A nanobody against translation initiation factor 2 subunit beta

A protein surface made of loops and helix ends poses a chemical problem. Its exposed polar groups are well served by water, and a binder that covers them must repay the lost hydrogen bonds while fitting the nonpolar patches in between. The site considered here, on translation initiation factor 2 subunit beta from TACK group archaea, is such a surface. All structures and binding changes come from a computer model that evaluates predicted interfaces, and none is measured.

The target sequence is: MVEVQDERFKEYLALLDRALSQVPSKTAKAGRFEVPKARVMIMGNRTIIQNFKEIATTLNRQPEQVFNFLLHELGTAGTIEDVRAILHGKFSKEKIDNLIEIYTKLYVICPVCRGVDTKLRKEGRVLMIYCEACGAVSPARGA

The starting nanobody is: EVQLVESGGGVVQPGGSLRLSCVASRITISYYRMAWYRQTPGNQRDWLATIFSDGTRYYADSVKGRFTVSRDNAKNTVYLQMNSLRPEDTALYYCRDLDNDYWGQGTLVTVSS

Co-folded model of the target and the binder:
């Protein structure tokens, strides 16, 4: 049963969403972008994200970048196989979708113009978001 | 309220060993996946190791073979045995309940000569 503990995670996501939505957008693209949703199947002690490469492509990221974030947040190991991601452990679709949303808002969306056409580059010890729409270079806001 | 309290951190020379403990209260950890993370200044938290309720263990590549996660359900405690410590292992180490999303406050490990 869920879910007093999941309420803190959901509250964190809601606060983040509200803060990000209050930043003025310079492009209509940000207003129409929708965070991709996972198709999740649980088989035994494994979680399969069946459309994982499609998710990474939608976010304009290498699959490994998104996958490594998921592994770190979920505290597990796994592998990418073809179009799918395979995680050790049982994780709900809701948890997976929430993490993809967090990744998108922290590492994909430009904090200046809210465009989604961005790249990540590591500069020294800091991960930077390079926006190809407005030219801004911003530190990624990971915790 | 639920609390996770880490202990066992300290200063150790390279090549040394430390055993970290995470004692839980107001939650029975035997039902849950328990994990260790670490964080250095200016960086995100890194996942290190997880022990599942059935005893299955997983490790990040950076610590595989040097660190061992274990639990003692009678003591409601999770352990991280750290061997062959390196200066890059210097960090604040956190215990996490992955199923209920609780974190401890951390215990500091410093590896220096």

Numbering runs sequentially along each chain, without an antibody scheme. Swaps are always in the binder, and each variant is compared with the working design, the best so far.

At the outset, binder R96, R33 and T50 hydrogen-bond to the backbone of target E73, L74 and G75, respectively. Framework residues Y37 and W47 meet the same stretch, between target H72 and T76.

The first variant combines Y31N, F52E and L98I. Binder Y31, in CDR1, has no steady contact, F52 in CDR2 rests on target G89, and L98 in CDR3 covers target L74 and G75, its backbone bonding to target K95. Together the swaps improve predicted affinity, and this becomes the working design. N31 stays free, E52 only grazes target N45 and G89, and I98 keeps the packing without the backbone bond. Binder Y58 gains a hydrogen bond to target N45, while R33 loses its own to target L74. The contacts do not single out a cause.

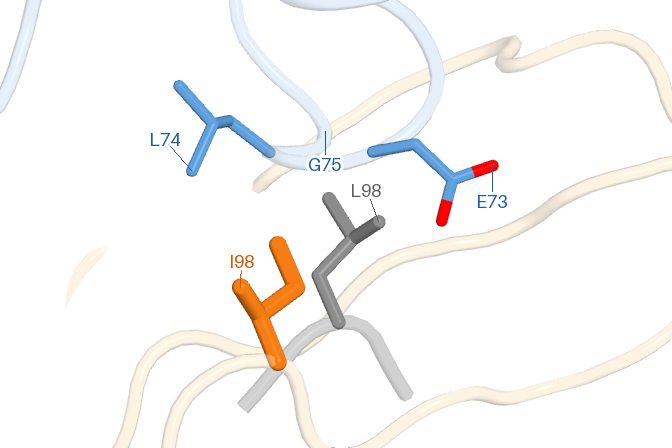
L98I beside target E73, L74 and G75, with the old side chain gray, the new one orange and target residues blue. Throughout, dashed lines are the polar contacts of just the one model drawn; some don't hold up in repeat predictions, and the text doesn't count them.

Next come E52G and Y58H, in CDR2. Binder E52 skims the surface, while Y58 bonds to target N45 and lies against target H88. With these swaps, modelled binding is greatly weakened. No reliable pose emerges, so a looser loop and a shorter ring are only possible explanations.

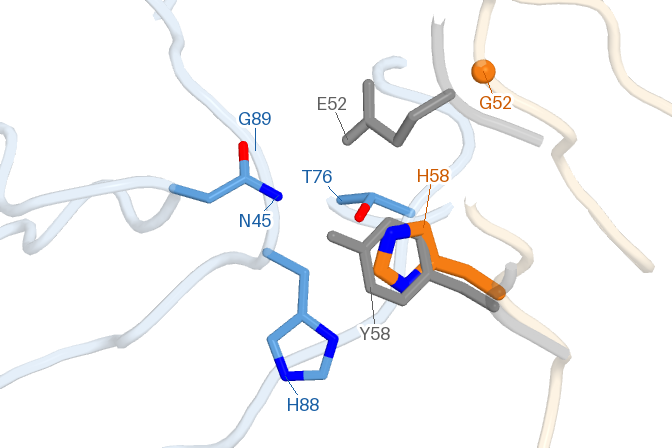
Y58H and E52G near target N45, T76, H88 and G89.

Another variant carries N31Y, I98L and N100R. Of the old residues, only I98 has steady contacts, with target L74 and G75. The computed verdict is neutral, and the working design stays. The pose shifts, L98 keeps only target G75, and binder R33 bonds to the backbone of target L74 and G75. Since two earlier swaps are undone at no evident cost, F52E may have supplied the first gain, although N100R clouds the comparison.

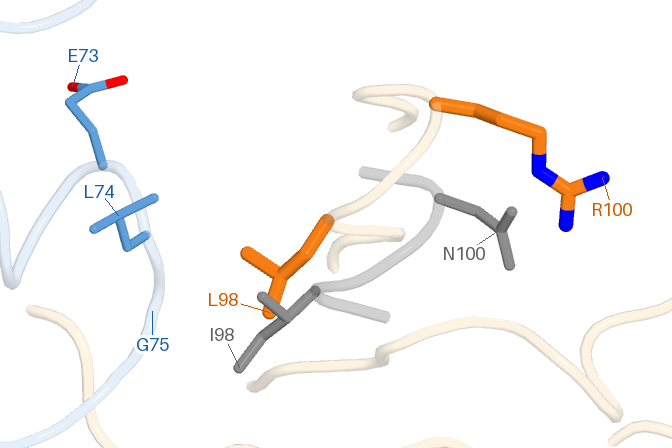
I98L and N100R, with target E73, L74 and G75.

T50S and Y58D replace a threonine bonded to the backbone of target G75 and the tyrosine that meets target N45 and H88. If both are made, binding is expected to be far better, and they are carried forward. S50 keeps the bond, while D58 just brushes target T76 and H88. Binder R33 now bonds to the backbone of target L74 and G75 and is no longer near the like charge of target K95, and framework Q44 settles against target H72. Smaller side chains plausibly let the whole face seat better.

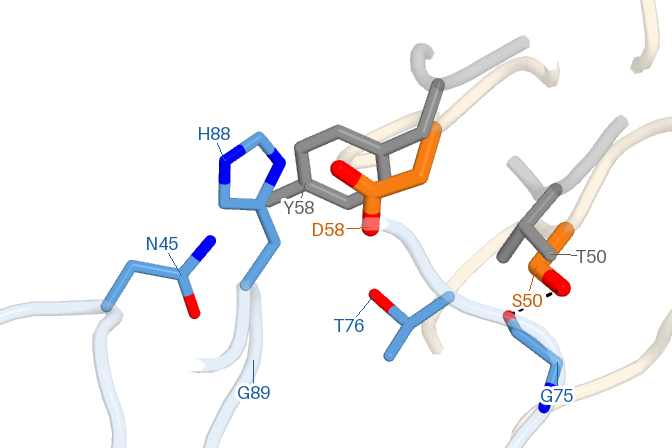
Y58D and T50S among target N45, G75, T76, H88 and G89.

R33L and S50R follow. Binder R33 bonds to target L74, G75 and T76 and leans on target F91, while S50 bonds to target G75. The predicted effect is a large reduction in binding. In a shifted pose, L33 retains only target F91, and R50 bonds to target G75 and T76. Leucine can mimic arginine's hydrocarbon stem but not its hydrogen-bonding tip, and an arginine elsewhere apparently does not compensate.

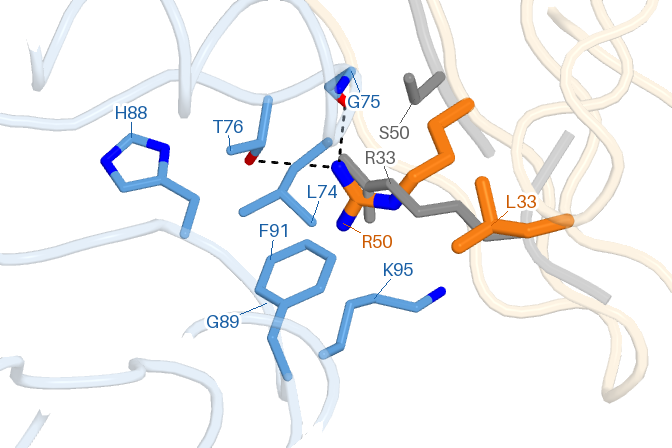
S50R and R33L with target L74, G75, T76 and F91.

D58Y and I98L alter the aspartate lightly touching target T76 and H88, and the isoleucine that now covers target L74 and bonds through its backbone to target K95. The pair weakens predicted affinity. Y58 regains target N45 and H88, but the pose shifts and L98 moves to target G75. Binder Y37 and Q44 lose their packing with target H72, and R96 its salt bridge to target E73. Local gains seem to be paid for elsewhere.

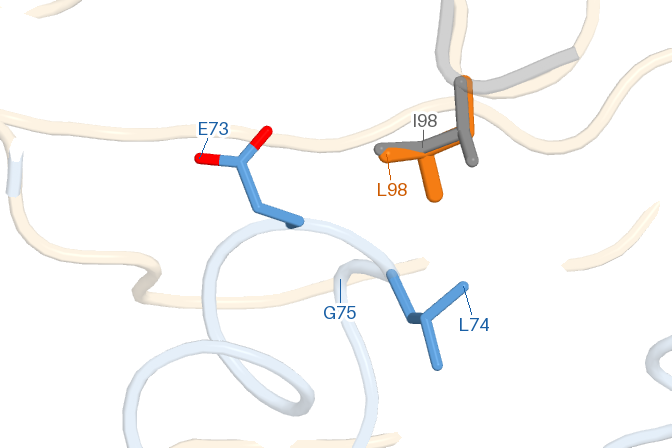
I98L overlaid beside target E73, L74 and G75.

S50I and D58F put hydrophobic groups in place of the hydroxyl bonded to target G75 and the carboxylate near target H88. Modelled binding is much weakened. The nanobody adopts a different pose, with I50 on target V126 and P139, and F58 on target R125 and V126. Greasy side chains probably suit the original polar site poorly.

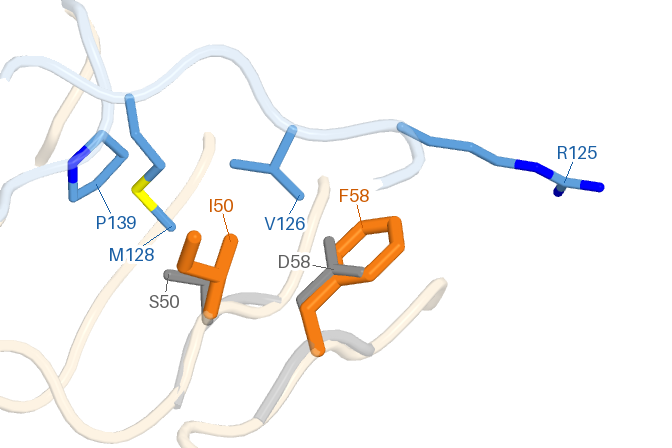
S50I and D58F overlaid near target R125, V126, M128 and P139.

S50T, D58Y and D99K change those same two residues and a CDR3 aspartate that grazes target K95. The combination is computed to be destabilizing. T50 holds target G75, Y58 again meets target N45 and H88, and K99 finds no steady partner. Binder Q44 loses target H72, as in the previous D58Y variant, which suggests that tyrosine hinders seating.

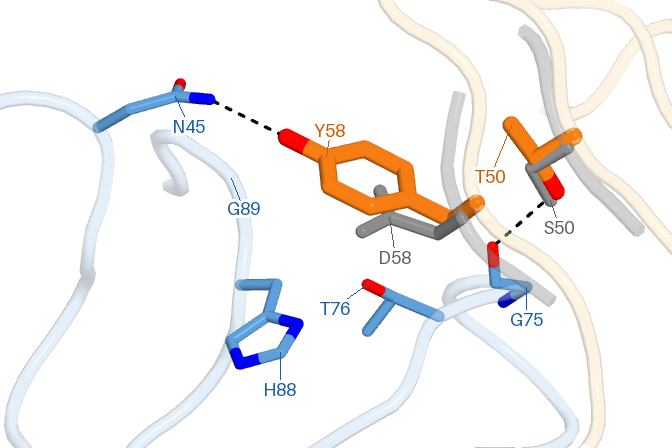
D58Y and S50T with target N45, G75, T76 and H88.

Y32N and D99F replace a CDR1 tyrosine with no steady contact and the aspartate beside target K95. Binding is likely to be better in the model, and both swaps join the working design. N32 remains free and F99 only skims target K95, so their contacts leave the gain unexplained.

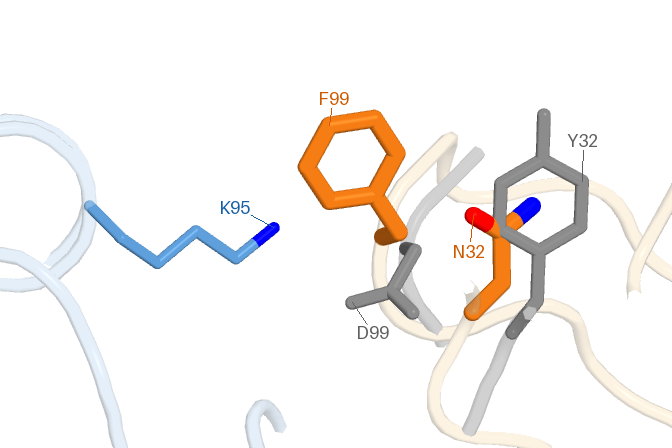
D99F and Y32N, with target K95.

R33H and E52L act on the arginine bonded to target L74, G75 and T76, and the glutamate at the edge of target G89 and K90. The predicted effect is a steep reduction. H33 keeps only target G75 and F91, L52 reaches target H88, and the pose shifts, breaking the salt bridge from binder R96 to target E73. Histidine probably lacks the reach and donors to stand in for arginine.

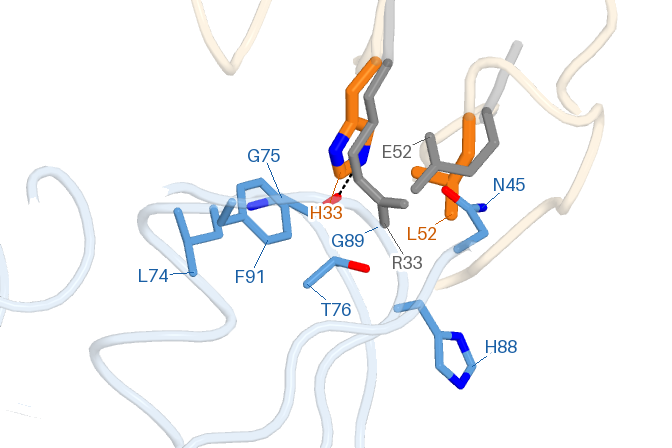
R33H and E52L overlaid with target L74, G75, T76, H88 and F91.

R33I, D58K and I98V replace that arginine, the aspartate now hydrogen-bonded to target H88, and the isoleucine on target L74. They sharply weaken predicted affinity. The model cannot place this variant with confidence, so lost donors, reversed charge and reduced packing all remain suspects.

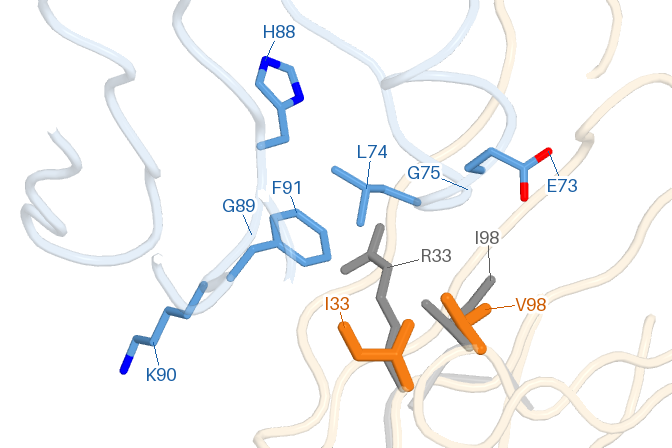
R33I and I98V overlaid near target L74, G75, H88 and F91.

E52D, D58M and I98V change the residues facing target G89 and K90, H88, and L74, respectively. When they are introduced, modelled binding is greatly weakened. D52 remains peripheral and V98 still covers target L74, though without the bond to target K95. M58 touches target H88 without bonding, and binder R33 loses target L74 and T76. Small local changes appear to unsettle the wider network.

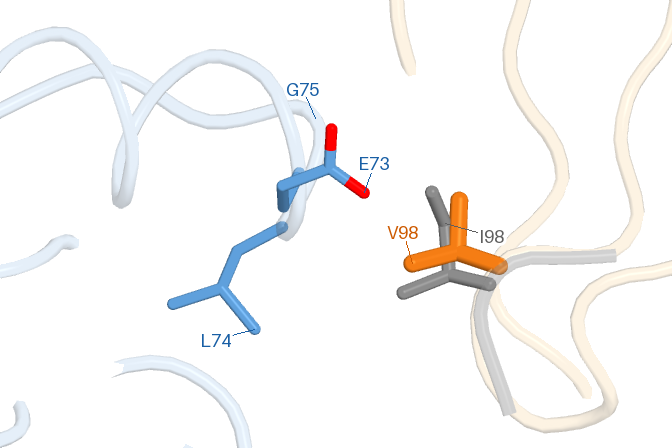
I98V beside target E73, L74 and G75.

R33S and D58H replace the hydrogen-bond partners of the target's L74 to T76 stretch and of its H88. The computed verdict is strongly destabilizing. No dependable pose results, though serine is presumably too short to span arginine's contacts.

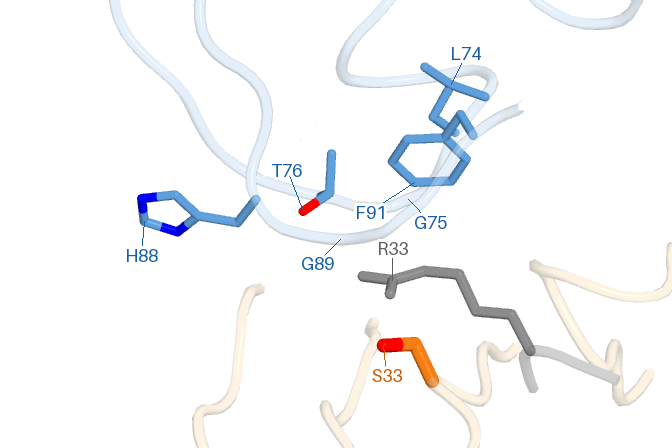
R33S with target L74, G75, T76 and F91.

S50G and D58V remove the polar groups bonded to target G75 and H88. Binding is expected to be far poorer. G50 hardly meets target G75, V58 rests on target A77 and H88, and binder Q44 leaves target H72. Small size alone seems insufficient without hydrogen bonding.

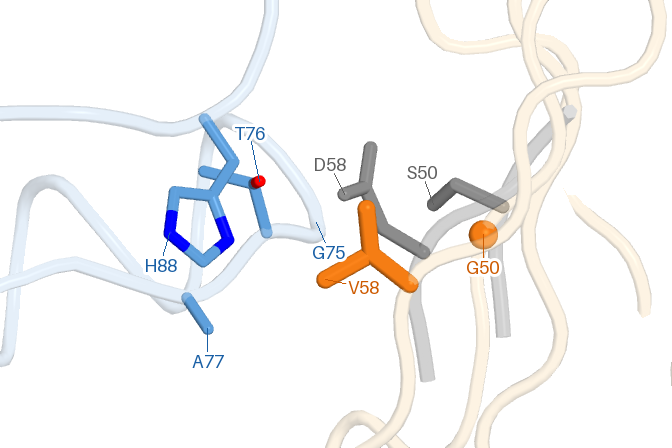
D58V and S50G near target G75, T76, A77 and H88.

S50T and E52N alter the serine bonded to target G75 and the glutamate bordering target G89 and K90. The predicted effect is a large reduction. T50 keeps its bond, but N52 has no steady contact and the pose shifts, parting binder R33 from target T76, Q44 from target H72, and I98 from target K95. The added methyl or the lost charge near target K90 could be responsible.

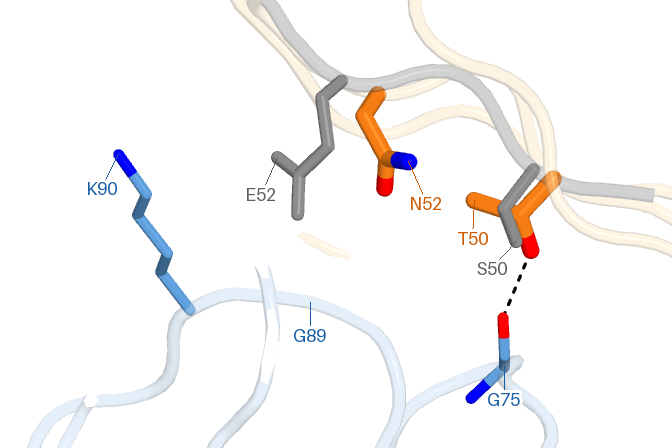
S50T and E52N with target G75, G89 and K90.

R33V and I98L change two residues that both contact target L74. They greatly weaken predicted affinity, and no trustworthy pose is found. Because I98L appeared earlier in a neutral variant, losing the arginine is the likelier cause.

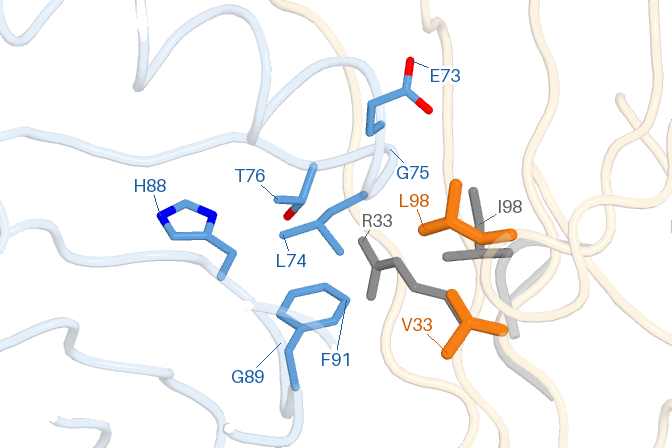
I98L and R33V overlaid near target L74, G75, T76 and F91.

T56P and D58R replace a CDR2 threonine grazing target N45 and the aspartate bonded to target H88. Modelled binding is much weakened, with no credible pose. Proline may distort the loop, or the long cation may fit poorly.

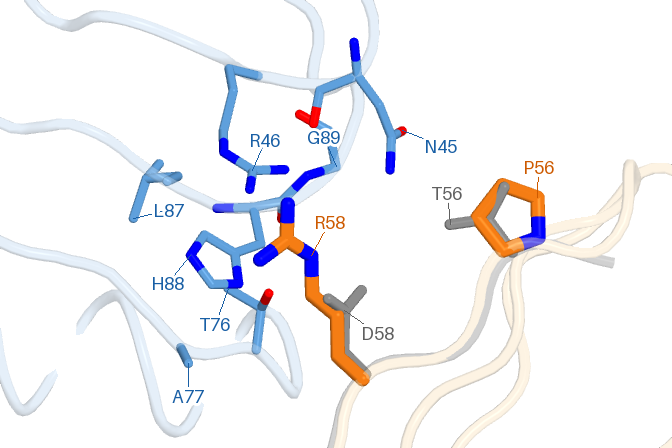
D58R and T56P overlaid near target N45, R46, T76 and H88.

The best design overall carries Y31N, Y32N, T50S, F52E, Y58D, L98I and D99F. It is predicted to bind far better than the start, through a confidently modelled interface.

Its sequence is: EVQLVESGGGVVQPGGSLRLSCVASRITISNNRMAWYRQTPGNQRDWLASIESDGTRDYADSVKGRFTVSRDNAKNTVYLQMNSLRPEDTALYYCRDIFNDYWGQGTLVTVSS

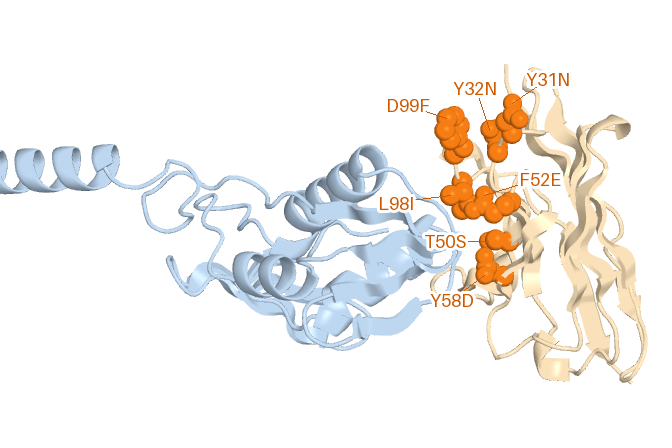
The final complex, with the target pale blue, the binder pale orange and the changed side chains as orange spheres.

The predictions favor a binder that satisfies the target's polar groups from H72 to T76. Binder position 33 calls for arginine, which bonds along that stretch and leans on target F91. Position 50 suits a small hydroxyl, preferably serine, for the backbone of target G75, and position 58 a short acid for target H88. Isoleucine at 98 covers target L74, and glutamate is favored at 52 despite little direct contact. Binder Y37, Q44, R45 and W47, along with R96 and its salt bridge to target E73, complete the interface, although none was varied.

Because the swaps always came in groups, these preferences are inferences. The predictions discourage replacing R33, putting bulky, hydrophobic or positive side chains at 50 or 58, and gaining a local contact at the expense of the surrounding hydrogen bonds.